The binder covers a patch of the protein archease where a helix with exposed aromatic and acidic side chains lies beside a strand and its neighboring loops.

Target sequence: KQTGSRTEGAVMAQKEGDVRDYNLTEEQKAIKANYPPVNRNYEYLDHTADVQLHTWGDTLEEAFEQCAMAISGYMIDTRTVEPLQTIEVETQEVSTFLFHFLDEWLYKSNADEFFIPWEVKVICIDQRHFQLQSIGWTEEFSLSNHPQGTEVKVITYSAMQVYNKENPEVFVIIDI

The starting design is an 87-residue minibinder: NLVDKILDLIENLDRETAEKIVERFLNYVDNIADSLSERELNFYRKALLRLAIILVERGFPEEWDKKRIEIRKKVMRRIIEKRRAKR

The two are predicted to dock like this:
């Protein structure tokens, strides 16, 4: 009750000593420097059986990418993830970019190749052509490298709220 | 394709008829999921996402989305099983 500003959902276990940084490209190193794990624009809100994500940013793109990072952060401590592989995800849908965008990233982490994002950037939201383009710097999941949190199984559409305003915000309920 | 036409019907027909089609579609996917290829499973994964939007925007009773979610979870489990077997 008194921890409303603290991040929830992350596994408490932390990786000691990170010898894996040595092989990063200069771009990957710059990305890690620009997005320290403690400066995330998301929070987890209390719900009974489910978790509600609240994200924000200076742009809608930022609010969306923070939503993808919040899902990942609920499943695993993203501080243990290295940006080893670049994944591009393009979403095409009829009704809502966010729902399909989040489901594709969830699919990548749960079923495709178990890619866990260190960081996701939304490159373009093209509302006229119903396209959303994103890129993720990811690592394939490994039990030896990644402490586990709670599995996220489904992104729900019914409570999804997107506020495209001066400081965009997103609310999403996920099924755990 | 046939699935897109089924979803179009669910989106556009009267509520009573559309609900019957929703039930039949979900039961169909549930019944065949164990026999589908990974490619087909992924196709139905995406179809189930479109169905979620239709159910909510048309105000269908919440139990239909709950059933859809259960079937979505089954589809995902089958995809994961097939990916592991390939390794």
């Amino acid at each position: 009750k008194q921890t409303g500003s603290r991040t929830e959902g992350a596994v408490m276990a932390q990786k000691e000593g990170d010898v894996r940084d040595y092989n990063l490209t200069e771009e990957q190193k710059a990305i890690k420097a620009n997005y320290p794990p403690v400066n995330r624009n998301y929070e987890y809100l209390d719900h009974t059986a489910d978790v509600q994500l609240h994200t924000w940013g200076d742009t809608l793109e930022e609010a969306f990418e923070q939503c993808a990072m919040a899902i990942s952060g609920y499943m695993i401590d993203t501080r243990t993830v290295e940006p080893l592989q670049t994944i591009e995800v393009e979403t095409q849908e009829v009704s809502t970019f966010l729902f399909h965008f989040l489901d594709e990233w969830l699919y990548k982490s749960n079923a495709d190749e178990f890619f866990i994002p260190w960081e996701v950037k939304v490159i373009c939201i093209d509302q006229r052509h119903f396209q959303l383009q994103s890129i993720g710097w990811t690592e394939e999941f490994s039990l030896s490298n990644h402490p586990q949190g709670t599995e996220v199984k489904v992104i729900t559409y019914s409570a999804m709220q997107v506020y495209n305003k001066e400081n965009p915000e997103v609310f999403v309920i996920i099924d755990i | 394709n046939l699935v897109d036409k089924i979803l179009d019907l669910i989106e556009n027909l009267d509520r009573e008829t559309a609900e019957k089609i929703v039930e039949r579609f979900l039961n169909y996917v549930d019944n065949i999921a164990d026999s589908l290829s990974e490619r087909e499973l992924n196709f139905y994964r995406k179809a189930l996402l479109r169905l979620a939007i239709i159910l909510v925007e048309r105000g269908f009773p919440e139990e239909w989305d709950k059933k859809r979610i259960e079937i979505r979870k089954k589809v995902m489990r089958r995809i994961i099983e097939k990916r592991r077997a390939k390794r």

Its third helix lies against target Phe99, Tyr107 and Tyr157, with binder Arg45 forming salt bridges to target Asp103 and Glu104. Its fourth helix reaches from target Val154 to the loop around target Asp112. Each candidate adds mutations to the working design, the best binder so far. All structures and binding effects here are computed, and would need confirming by experiment.

Which is predicted to bind more strongly, Ile53His + Arg68Gln or the starting design?

The candidate, by far, and it becomes the working design. In the third helix, Ile53 touches target Thr96, Phe99 and Tyr157, whereas histidine sits against Ser95 and Tyr157, a polar edge that may suit its ring. Binder position 68 has no lasting contact either way. Elsewhere, binder Asn42, Leu49 and Asp65 gain contacts, while Arg72 loses its salt bridge to target Asp103. Neither mutation can take the credit alone.

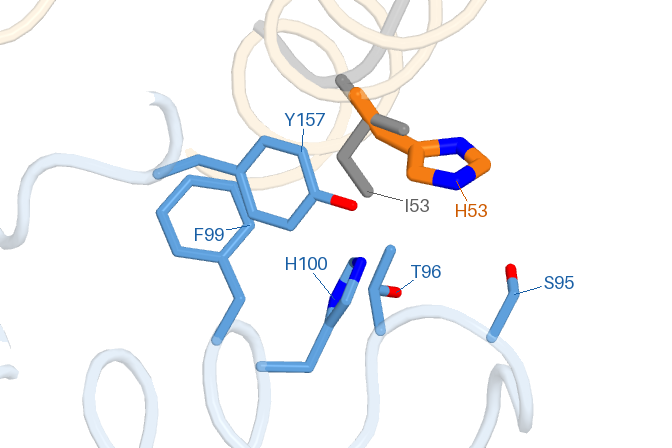
Ile53His with target Ser95, Thr96, Phe99 and Tyr157, showing the old side chain in gray, the new in orange and target residues in blue. Throughout, dashed lines are the polar contacts of just the one model drawn; some don't hold up in repeat predictions, and the text doesn't count them.

If Asp65Ala + Arg83Ile goes into the binder, is the complex more or less stable?

Less stable, by prediction. These fourth-helix mutations remove hydrogen bonds from Asp65 to target Ser158 and from Arg83 to the backbone of target Ala111 and Asp112. The binder docks differently, with alanine against target Leu143 and isoleucine against Val154, suggesting that the polar links help position it.

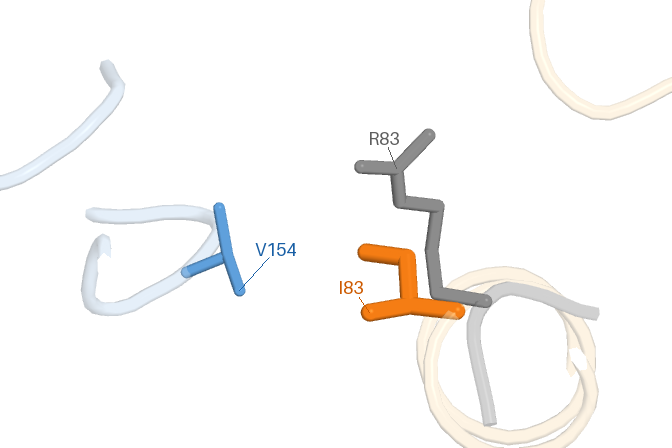
Arg83Ile near target Val154, with the old binder laid onto the new pose.

Is binding diminished in the Ala52Ser + Arg83Val candidate?

Yes, predicted binding is diminished. Serine keeps alanine's contact with target Phe99, though a hydroxyl may suit that ring less well. Valine touches target Ala111 and Phe114 but cannot make arginine's hydrogen bonds to the backbone. Either change could be responsible.

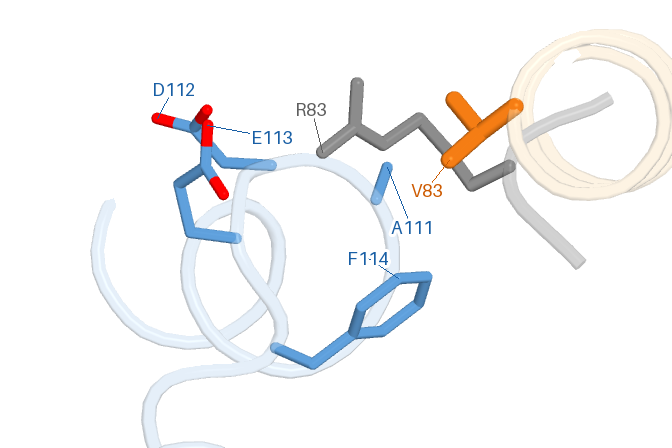
Arg83Val beside target Ala111, Asp112, Glu113 and Phe114.

Does Leu49His + Lys73Tyr leave binding intact?

No, it severely impairs modelled binding. In the working design, Leu49 rests on target Phe99, His100 and Asp103, and Lys73 pairs with target Asp175. The candidate cannot be placed reliably, so its contacts are unknown, but a more polar residue at 49 and a lost charge at 73 are plausible costs.

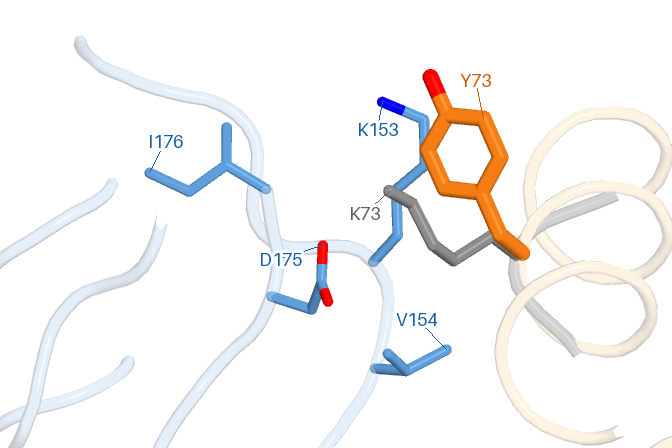
Lys73Tyr overlaid on the earlier pose, near target Lys153, Val154 and Asp175.

Does Glu38Trp + Arg72Leu help or hurt?

It hurts predicted binding. Binder position 38 only grazes target Tyr107 with either side chain. Binder Arg72 lies on target Phe99 and Val154 and hydrogen-bonds to the Ile155 backbone, whereas leucine keeps only Val154. Binder Arg45 also loses its salt bridge to target Glu104. Arginine's reach and polar tip are probably missed.

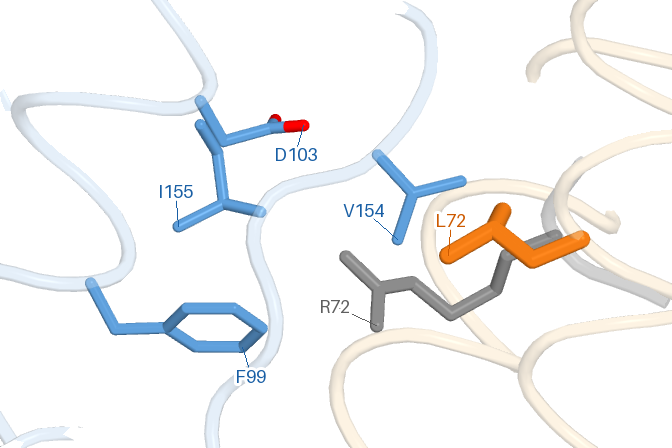
Arg72Leu among target Phe99, Asp103, Val154 and Ile155.

Does Leu49Phe + His53Val raise binding?

It doesn't; it lowers the computed affinity. Phenylalanine meets the same target residues as leucine, while valine leaves target Ser95 for Thr96 and Phe99, keeping Tyr157, much like the original isoleucine. Binder Arg45 again parts from target Glu104, and binder Arg72 from target Phe99, perhaps because the larger ring shifts its neighbors.

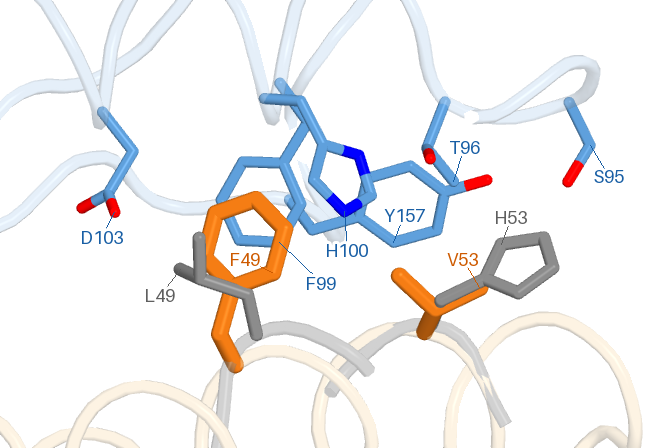
Leu49Phe + His53Val with target Ser95, Thr96, Phe99, His100, Asp103 and Tyr157.

Which binds more strongly, Leu49Phe + Ile80Arg or the working design?

The working design, by a wide predicted margin. Phenylalanine again adds no partner, and binder Arg72 again loses target Phe99. In the fourth helix, Arg80 keeps isoleucine's contact with target Asn110 and adds Ala111 and a salt bridge to Glu151. These contacts do not readily explain so large a drop.

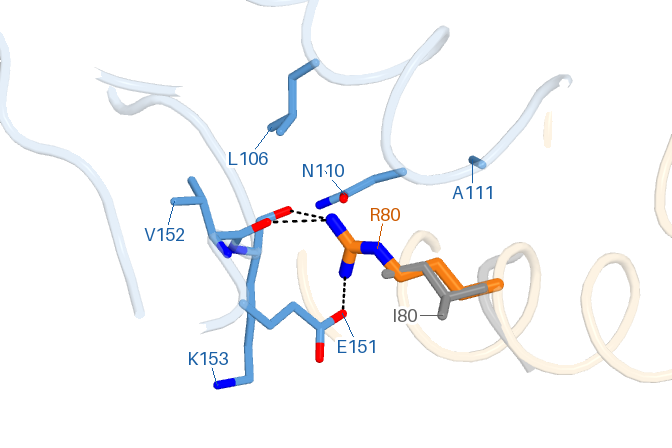
Ile80Arg near target Asn110, Ala111 and Glu151.

Would Arg72Ile + Arg77Met make the complex more or less stable?

Much less stable, as modelled, with no dependable arrangement to inspect. Binder Arg77 only brushes target Lys153, so the likelier cost is at 72, where isoleucine cannot supply the hydrogen bond to target Ile155. Removing two positive charges near an acidic surface may also matter.

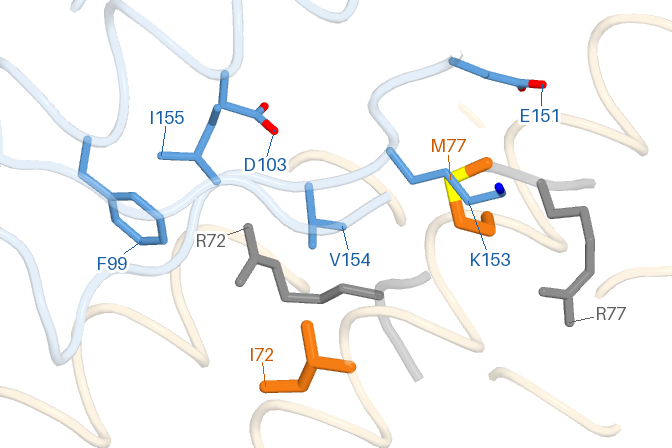
Arg72Ile + Arg77Met overlaid on the earlier pose, with target Phe99, Lys153, Val154 and Ile155.

Is binding diminished by Glu38Leu + Arg84Thr?

No, predicted binding is about the same, and the working design stays. Leucine gives up glutamate's faint touch on target Tyr107. Threonine settles against target Phe114, which Arg84 only skims, while binder Arg87 loses that ring. These peripheral changes may simply balance.

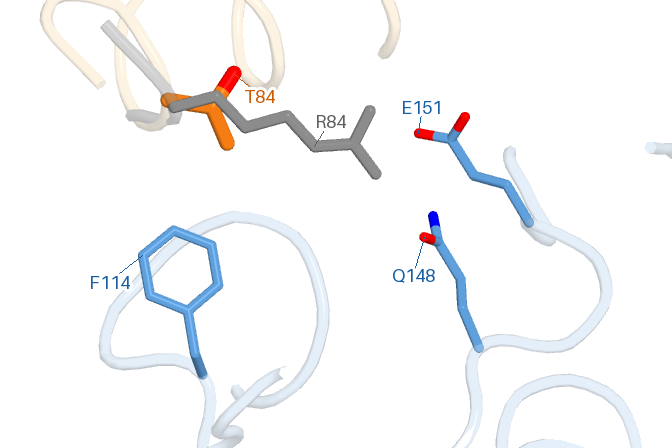
Arg84Thr beside target Phe114, Gln148 and Glu151.

Does Val56Met + Ile80Tyr leave binding intact?

No, it is expected to impair binding badly. Binder Val56 fits against target Tyr157 and Ser158, and binder Ile80 against target Asn110. Both replacements are larger and could crowd these sites, though the candidate's placement is too uncertain to tell.

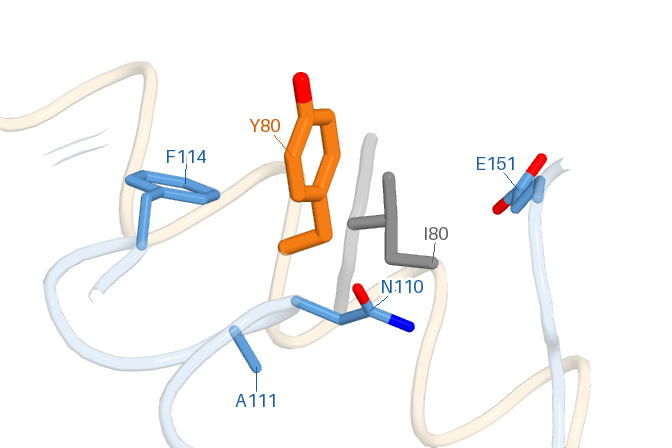
Ile80Tyr with target Asn110, Ala111, Phe114 and Glu151.

Does Asp4Ser + Ile80Ser help or hurt?

It helps predicted binding greatly, and both mutations join the working design. Position 4, in the binder's first helix, holds no target contact before or after. Where isoleucine merely leans on target Asn110, Ser80 hydrogen-bonds to its backbone and touches Ala111. Binder Met76 gains target Tyr107 and Ala111, although binder Asp65 and Arg83 each lose a hydrogen bond. The small serine may let the helix sit closer, but it is not tested alone.

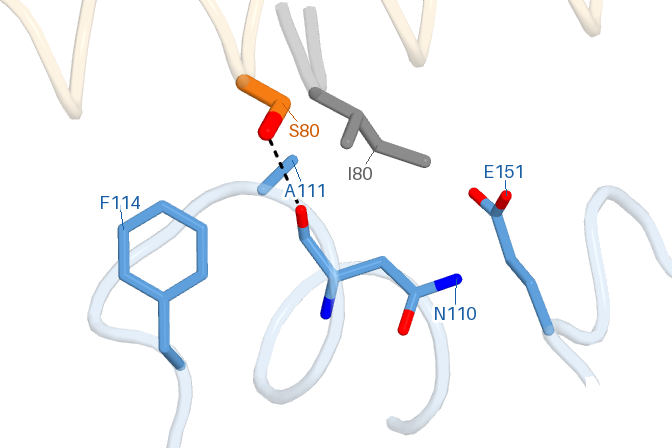
Ile80Ser with target Asn110, Ala111, Phe114 and Glu151.

Does Ala52Leu + Arg84Met raise binding?

It doesn't; computed binding falls sharply, and no trustworthy complex emerges. In the working design, Ala52 faces target Phe99, where leucine may not fit, and binder Arg84 now rests on target Phe114. Since position 84 accepts threonine in an earlier candidate, crowding at 52 is the stronger suspect.

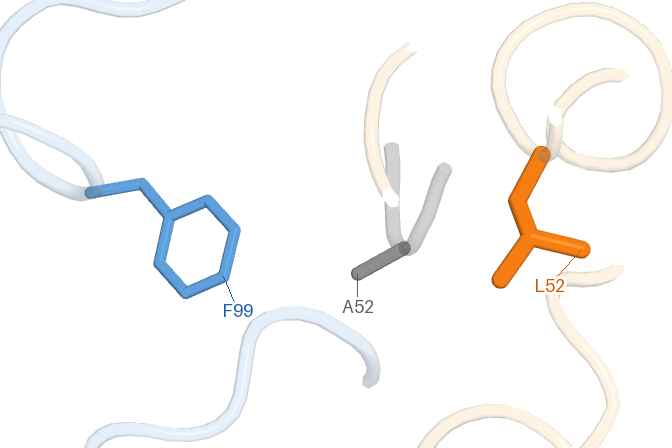
Ala52Leu overlaid on the earlier pose, facing target Phe99.

How does Arg72Leu + Arg83Gln rank against the working design?

The working design is predicted to bind far more strongly. Leucine cannot hydrogen-bond to target Ile155 as Arg72 does, and neutral glutamine cannot keep the salt bridge that Arg83 now makes with target Asp112. The new contacts are uncertain, but the result fits the earlier replacements of both arginines.

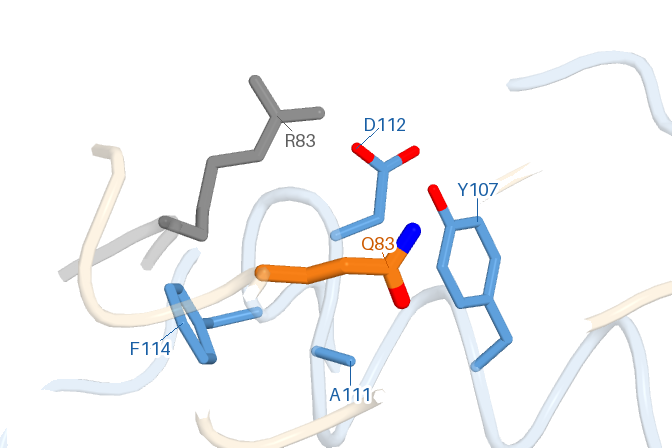
Arg83Gln overlaid on the earlier pose, near target Tyr107, Ala111, Asp112 and Phe114.

With Asn42Ser + Met76Phe, is the complex more or less stable?

Far less stable, by prediction. Binder Asn42 and Met76 meet target Tyr107 from the third and fourth helices. Serine scarcely reaches it, and phenylalanine trades it for target Asn110 while keeping Leu106 and Ala111. A looser grip on this tyrosine is a likely explanation.

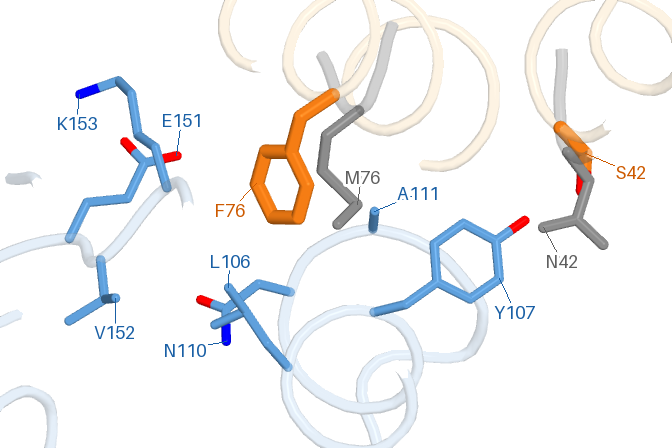
Asn42Ser + Met76Phe around target Leu106, Tyr107, Asn110 and Ala111.

Is binding diminished in the Asp65Glu + Ser80Ile candidate?

Yes, predicted binding is greatly diminished. The longer glutamate hydrogen-bonds to target Ser158, which aspartate now hardly reaches. Isoleucine, however, forfeits the bond to the backbone of target Asn110, and binder Met76 loses target Tyr107 and Ala111. This reversal supports a role for Ser80, though a cost from glutamate cannot be excluded.

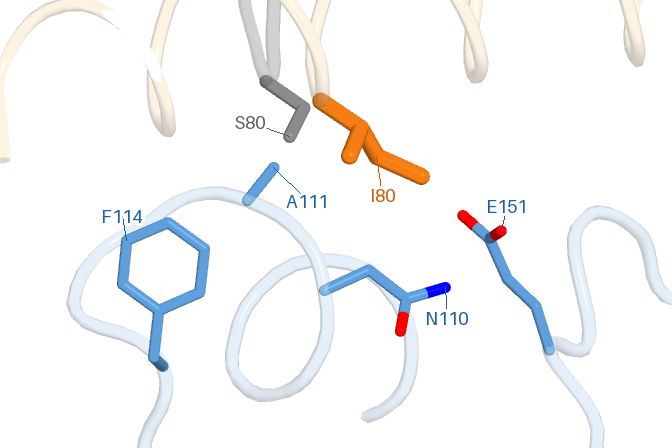
Ser80Ile with target Asn110, Ala111, Phe114 and Glu151.

The best design overall carries Asp4Ser + Ile53His + Arg68Gln + Ile80Ser. Its interface is modelled with confidence, and it is predicted to bind far better than the start.

Final sequence: NLVSKILDLIENLDRETAEKIVERFLNYVDNIADSLSERELNFYRKALLRLAHILVERGFPEEWDKKQIEIRKKVMRRISEKRRAKR

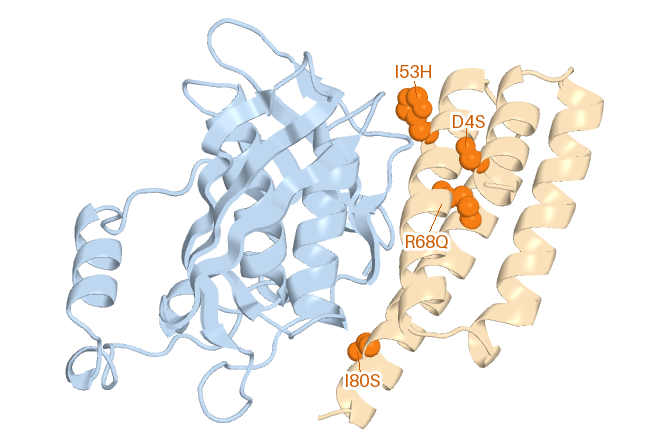
The final complex, with the target in pale blue, the binder in pale orange and side chains that differ from the start as orange spheres.

What, then, does this target want from a binder?

On the third helix, the predictions favor modest nonpolar side chains, with binder Leu49 and Ala52 over target Phe99 and binder Val56 against target Tyr157. Polar residues flank them: binder His53 and Glu57 meet target Tyr157, and binder Arg45, never varied, pairs with target Asp103 and Glu104. Binder Asn42 and the fourth helix's flexible Met76 hold target Tyr107.

Along the fourth helix, they favor long, positive side chains: Arg72 for the backbone of target Ile155, Lys73 for target Asp175 and Arg83 for target Asp112. Binder position 80 does best with a small hydrogen-bond donor facing target Asn110. Since all mutations come in pairs, these preferences are inferences, but the predictions argue against extra bulk at binder positions 49, 52, 56 and 80, against loosening the hold on target Tyr107, and against neutral replacements at binder positions 72, 73 and 83.